Fitting a nanobody to a T9SS sorting domain

When oily side chains sit among charged and polar ones on a stretch of beta strands, a binder must cover the oily groups without leaving their neighbours short of water or a partner. That is the problem posed by our target, a T9SS type A sorting domain-containing protein from a Saprospiraceae bacterium. Every structure and binding effect here is computed, and none is measured.

Target sequence: MISFNSHQNFIKIEIFPNPAKENFVINVLDYNAEKMHLELFNLTGKRILIQRLFEGSNGIELGSVSSGVFVVKIFEQGRLVKSEKLIRL

Starting nanobody: QVQLQESGGGLVQSGGSLRLSCAASRNINSLVTMGWYRQAPGNQRELVASITRHGEPNYVDSVKGRFTISRDIAENTVYLQMNSLNPEDTAVYYCKGLTARGRKADNYWGKGTQVTVSS

Structure prediction before any mutation:
Amino acid sequence: MISFNSHQNFIKIEIFPNPAKENFVINVLDYNAEKMHLELFNLTGKRILIQRLFEGSNGIELGSVSSGVFVVKIFEQGRLVKSEKLIRL
Amino acid sequence: QVQLQESGGGLVQSGGSLRLSCAASRNINSLVTMGWYRQAPGNQRELVASITRHGEPNYVDSVKGRFTISRDIAENTVYLQMNSLNPEDTAVYYCKGLTARGRKADNYWGKGTQVTVSS
Repeated sequence: MISFNSHQNFIKIEIFPNPAKENFVINVLDYNAEKMHLELFNLTGKRILIQRLFEGSNGIELGSVSSGVFVVKIFEQGRLVKSEKLIRL
Repeated sequence: QVQLQESGGGLVQSGGSLRLSCAASRNINSLVTMGWYRQAPGNQRELVASITRHGEPNYVDSVKGRFTISRDIAENTVYLQMNSLNPEDTAVYYCKGLTARGRKADNYWGKGTQVTVSS
């Protein structure tokens, strides 16, 4: 029979701009995506923020986040589906 | 291009309330995020509250429980209800809108409205 997990690890996620200033956008382009969220980490591995994501454009406010280099990790149902460096100016 | 116009600022006594409005020149459903920033003299502009087009609000800790951000899509307006005001809330409040189109993000700012809280 067909596998219970037919959803592929295909990345249909866009993150921009990079570098970012006050905010950035995450576009989720997968109509089958379920229960997504982002986690933002600094280079020491400390989690700076968590935000739920929806299909389409998601705005991420960096108002209290200092300038520097960060890692954006995006999860679908708890599974990591994208990891990308973000430069905050 | 998005034009944003704030209103509702003024002078209020400590413990009082004000409601700020931000009228947008285009359908606010097309904006990724709208929000409020403030700037007191000698300080950098700081985030106060934001709301996504999915209706998810976000607040900085200093205003949680006192301020409420909301939208009226039919009137193309975002509101900030400010309760239990104290002198530390005194600032120019700016409305901001975020757009995203073709992997390009742009921020648009209003001209600001003064809020003064007297002790």

Numbering is sequential along each chain and follows no antibody scheme. Each candidate is made from and compared with the baseline, the best design so far, and its substitutions carry forward only if predicted binding improves.

Problem: How does E56→N/R103→K affect the binder's recognition of the target?

Solution: Predicted recognition looks essentially the same. In the binder's CDR2 loop, asparagine packs against target F54 as glutamate did. In its CDR3 loop, lysine preserves arginine's positive charge, its salt bridge to target E14 and its contact with target F16.

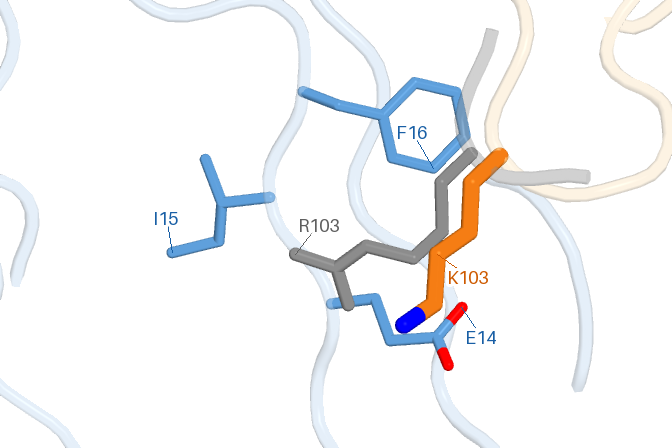
R103→K beside target E14 and F16, with the old side chain gray, the new one orange and target residues blue. Only one of the repeated predictions is pictured each time, with dashes for its possible hydrogen bonds; the text counts only contacts that most of the models share.

Problem: Does R103→I weaken or strengthen the association?

Solution: It is predicted to do neither. Isoleucine still rests against target E14 and F16 but cannot form the salt bridge. A new backbone hydrogen bond from binder G102 to target N27 may offset that loss.

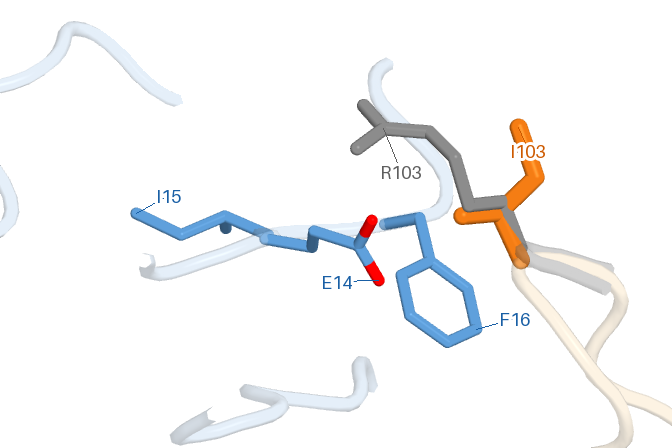
R103→I beside target E14 and F16.

Problem: Is T33→L/S50→E a favourable change for binding?

Solution: No, the prediction is unfavourable. Both original side chains touch target E61. Leucine in CDR1 also reaches target G59, but the new CDR2 glutamate puts a negative charge beside target E61. Repulsion is a plausible cause, although neither substitution is tested alone.

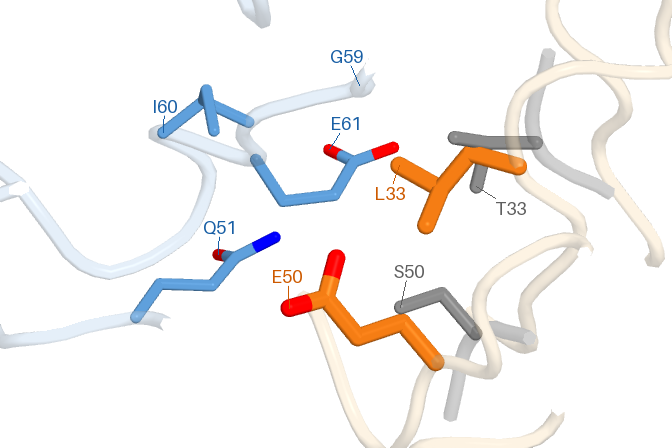
T33→L/S50→E near target G59 and E61.

Problem: A105→I would impair recognition of the target. True?

Solution: Not true; predicted recognition improves, and this candidate becomes the baseline. In CDR3, alanine touches only target F16, while isoleucine spans target F16 and P17, probably covering more nonpolar surface. Elsewhere, binder E56 and N58 gain contacts with target R52 and Q51 respectively, and binder A100 leaves target V25.

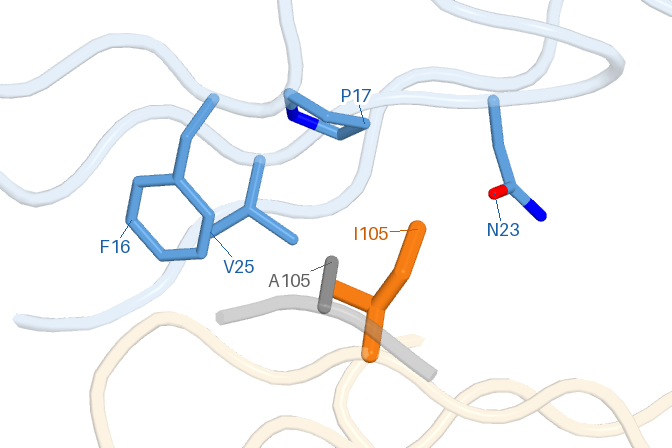
A105→I near target F16, P17, N23 and V25.

Problem: Does binding drop with L98→M?

Solution: No, it is expected to hold steady. This CDR3 leucine lies against target N23. Methionine, similarly sized but more flexible, keeps that contact and adds target G59 to no evident benefit.

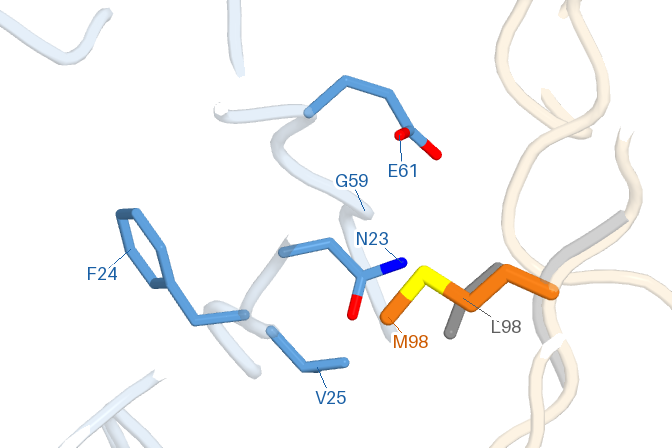
L98→M among target N23, V25, G59 and E61.

Problem: Does R103→W bind better or worse than the baseline?

Solution: Worse; predicted binding drops. Tryptophan lies against target E14 and F16 but gives up arginine's salt bridge, and binder N58 loses its packing with target Q51. Unlike the earlier isoleucine, it brings no new hydrogen bond that might compensate.

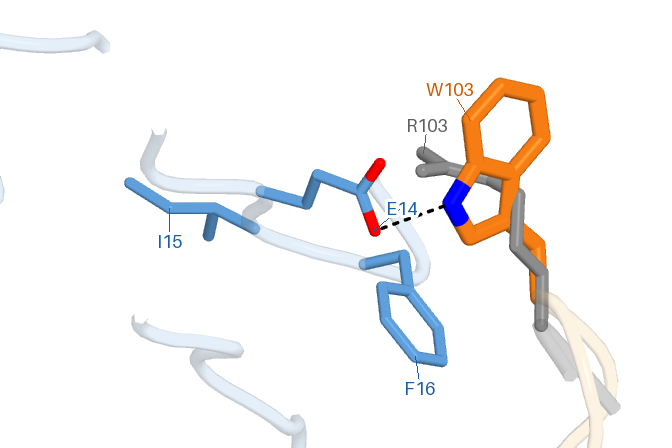
R103→W beside target E14 and F16.

Problem: What does E56→G do to recognition?

Solution: Modelled recognition suffers. Glutamate leans on target R52, whereas glycine makes no lasting contact. Having a side chain against the target probably helps here, and glycine may also loosen CDR2.

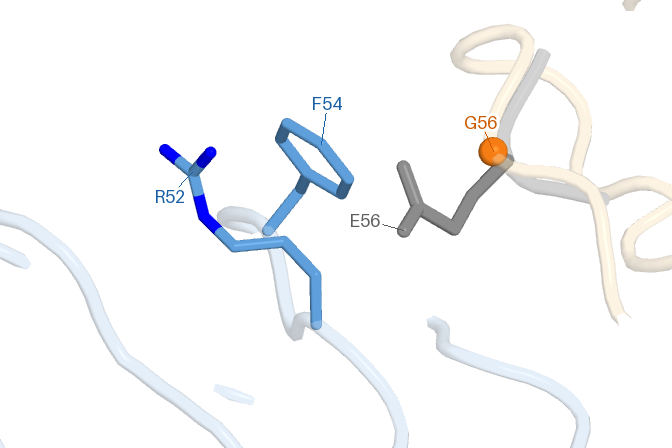
E56→G near target R52 and F54.

Problem: Does R53→S/L98→W weaken or strengthen the association?

Solution: It strengthens the predicted association, and both substitutions enter the baseline. Where leucine meets only target N23, tryptophan's broad ring covers target N23, V25, G59 and E61 and donates a hydrogen bond to that glutamate. Binder V32 loses its packing with target S57 and N58, and binder I105 trades target F16 for N23. CDR2 position 53 only grazes target S57 before and after, so tryptophan is the likelier contributor, though this pair cannot establish that.

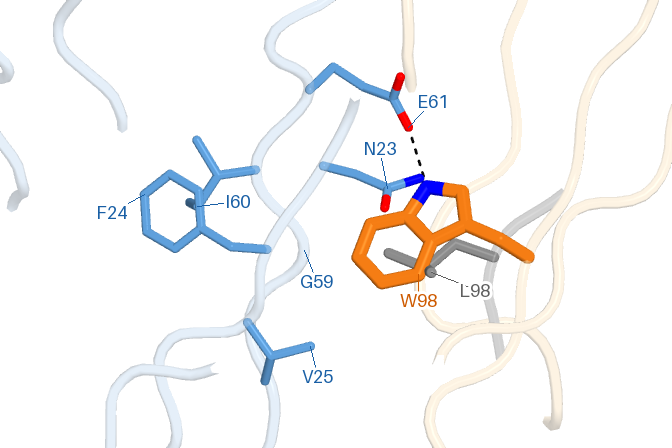
L98→W among target N23, V25, G59 and E61.

Problem: Would N29→S be favourable for binding?

Solution: It is predicted to be neutral. Neither side chain at this CDR1 position keeps any contact with the target.

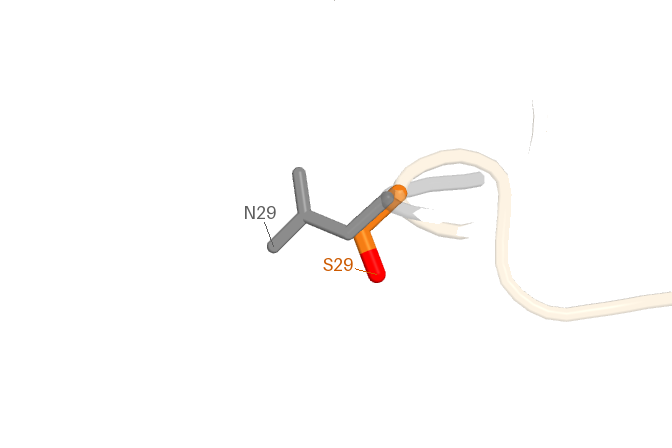
N29→S, with no target residue close enough to draw.

Problem: E56→D/P57→A/I105→V would impair recognition. True?

Solution: True, predicted recognition is severely impaired. Aspartate keeps target F54 and turns packing with target R52 into a salt bridge. However, the smaller valine holds target P17 while losing N23, and binder H54 loses a hydrogen bond to the backbone of target E55. Position 57 has no stable contact either way, but removing proline may relax CDR2. The blame cannot be assigned to one substitution.

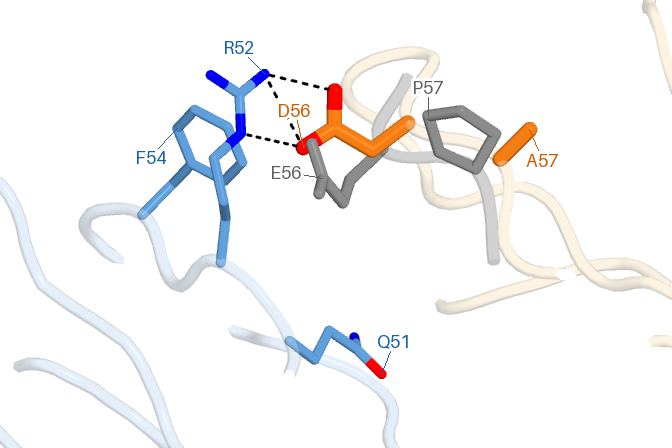
E56→D/P57→A near target Q51, R52 and F54.

Problem: Consider R103→N/N107→K: does binding drop?

Solution: Yes, computed binding drops sharply. Position 103 keeps target F16 but loses the salt bridge to target E14. Further along CDR3, lysine replaces asparagine's hydrogen bonds to target E22 and N23 with a salt bridge to E22, and binder I105 also loses target N23. The new charge pair apparently cannot repay these combined losses.

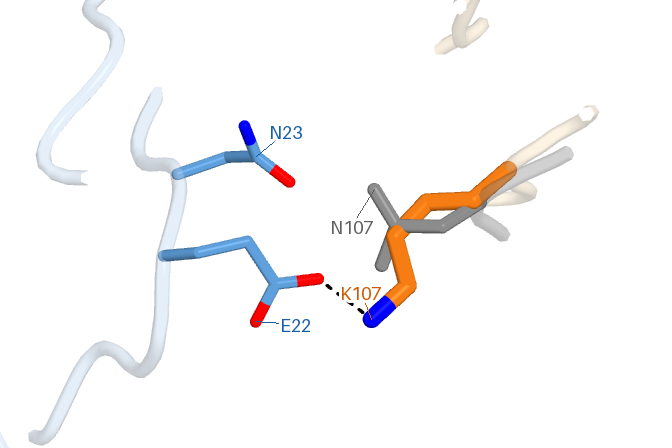
N107→K beside target E22 and N23.

Problem: Is R103→L a better or worse binder than the baseline?

Solution: Worse, by prediction. Leucine retains target F16 but loses the salt bridge to target E14. Isoleucine's tolerance on an earlier baseline may reflect its continued packing against that glutamate and the extra backbone hydrogen bond, both absent here.

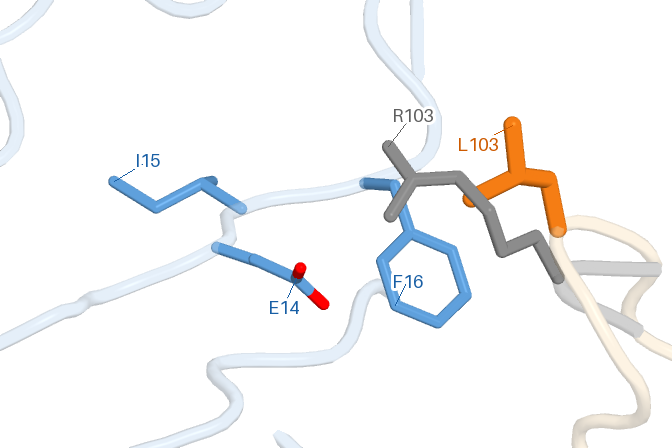
R103→L beside target E14 and F16.

Problem: How does recognition respond to V32→Q/N58→S/W98→N?

Solution: Predicted recognition suffers greatly. In CDR1, glutamine replaces valine's glancing contacts with a hydrogen bond to target S57. But serine in CDR2 loses asparagine's hydrogen bond and packing with target Q51, and the small N98 merely brushes target N23 and E61. Binder H54 also loses its bond to the target backbone. Removing tryptophan's wide footprint probably matters, though its share is unknown.

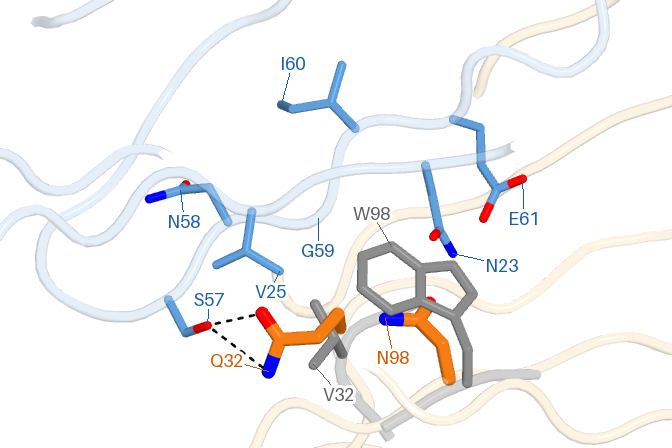
V32→Q/W98→N near target N23, V25, S57 and E61.

Problem: Does N58→T weaken or strengthen the association?

Solution: Neither, in the model. Threonine only skims target Q51, where asparagine packs and forms a hydrogen bond, suggesting that this interaction is dispensable.

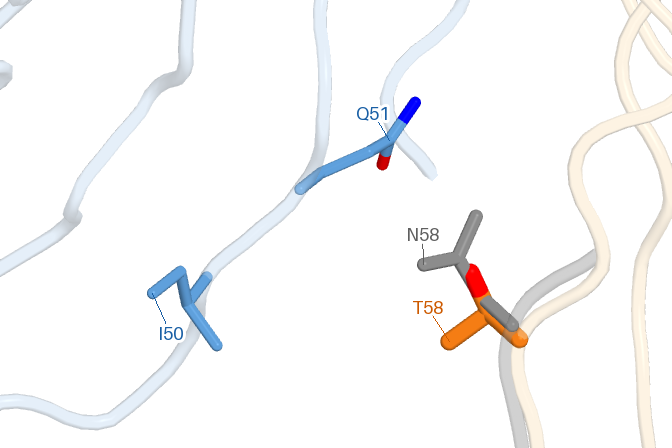
N58→T beside target I50 and Q51.

Problem: Is T33→S/E56→V/G102→N a favourable change?

Solution: Yes, it is predicted to be favourable, and all three substitutions join the baseline. Serine forms a hydrogen bond to target E61 where threonine only packs, and binder S50 gains contact with the same glutamate. Valine gives up target R52 but offers target F54 a nonpolar neighbour. CDR3 position 102 has no persistent contact before or after. The hydrogen bond and the oilier packing are both plausible contributors.

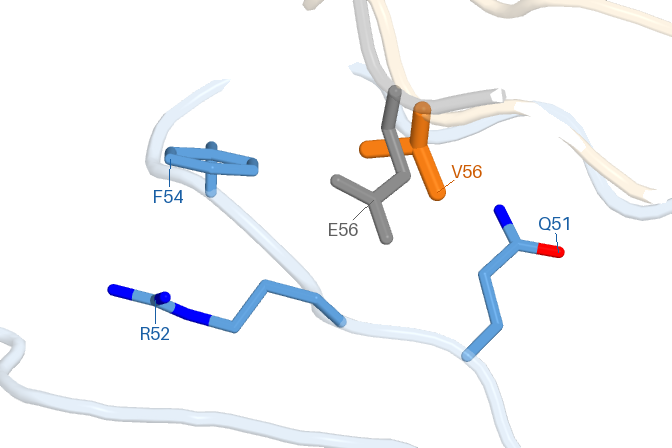
E56→V near target Q51, R52 and F54.

Problem: H54→A would impair recognition. True?

Solution: True, the model predicts impairment. Alanine still touches target F54 but cannot make this CDR2 histidine's hydrogen bond to the backbone of target E55, which likely explains the decline.

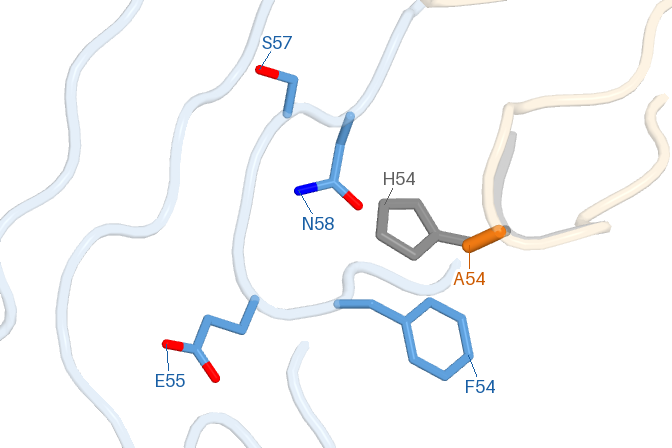
H54→A near target F54 and E55.

Problem: Does binding drop with G55→D?

Solution: No, predicted binding holds steady. Although both its CDR2 neighbours touch the target, position 55 makes no sustained contact as glycine or aspartate.

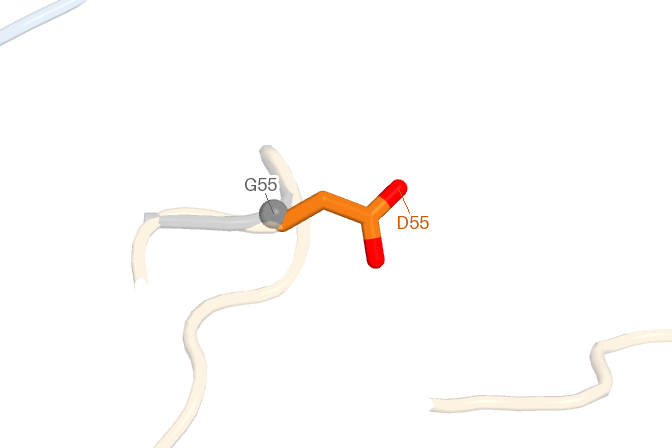
G55→D, with no target residue close enough to draw.

Problem: Does W98→L/I105→A bind better or worse than the baseline?

Solution: Worse; expected binding falls with these two reversions. Leucine keeps target N23 and V25 but loses G59 and E61, hydrogen bond included, while alanine trades target P17 and N23 for F16. Binder H54 loses its bond to target E55. Binder V32 and A100 regain their early contacts, apparently too little to compensate.

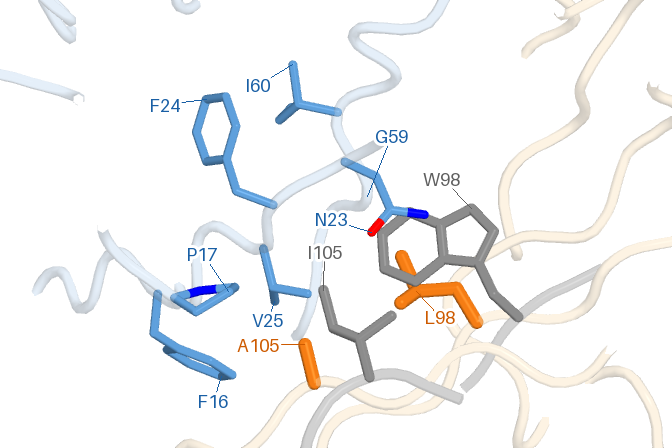
W98→L/I105→A near target F16, P17, N23, V25 and G59.

The best design overall carries T33→S/R53→S/E56→V/L98→W/G102→N/A105→I. It is predicted to bind far better than the starting nanobody, and its interface is modelled with confidence.

Final sequence: QVQLQESGGGLVQSGGSLRLSCAASRNINSLVSMGWYRQAPGNQRELVASITSHGVPNYVDSVKGRFTISRDIAENTVYLQMNSLNPEDTAVYYCKGWTARNRKIDNYWGKGTQVTVSS

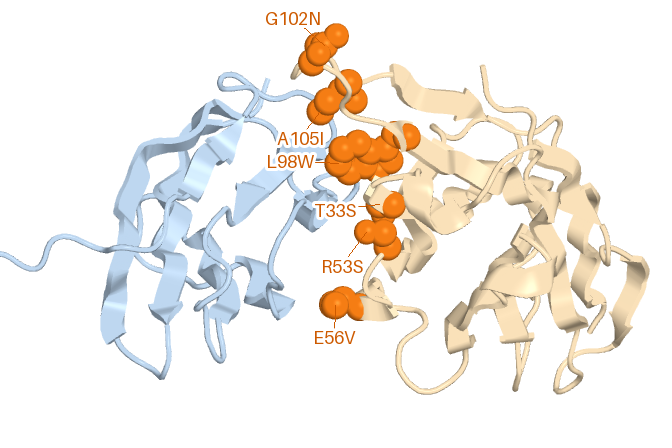
The final complex, with the target pale blue, the binder pale orange and side chains that differ from the start as orange spheres.

The predictions favour a binder that surrounds target E61 with complementary partners: a salt bridge from K96 and hydrogen bonds from S33 and W98. They also favour substantial hydrophobic side chains in CDR3, with W98 across target N23, V25 and G59, and I105 against target P17 and N23. Of the retained substitutions, only A105→I shows its benefit alone.

Around that centre, the preferred binder has H54 donating a hydrogen bond to the backbone of target E55, a side chain such as V56 against target F54, and N107 hydrogen bonding to target E22 and N23. Arginine or lysine at binder position 103 looks the safest partner for target E14 and F16, while binder positions 29, 55 and 58 tolerate the single substitutions tried.

The predictions argue against alanine at binder position 54, glycine at 56, and leucine or tryptophan at 103. Less directly, since these come in combination, they also discourage shrinking binder positions 98 and 105 or placing an acidic side chain beside target E61.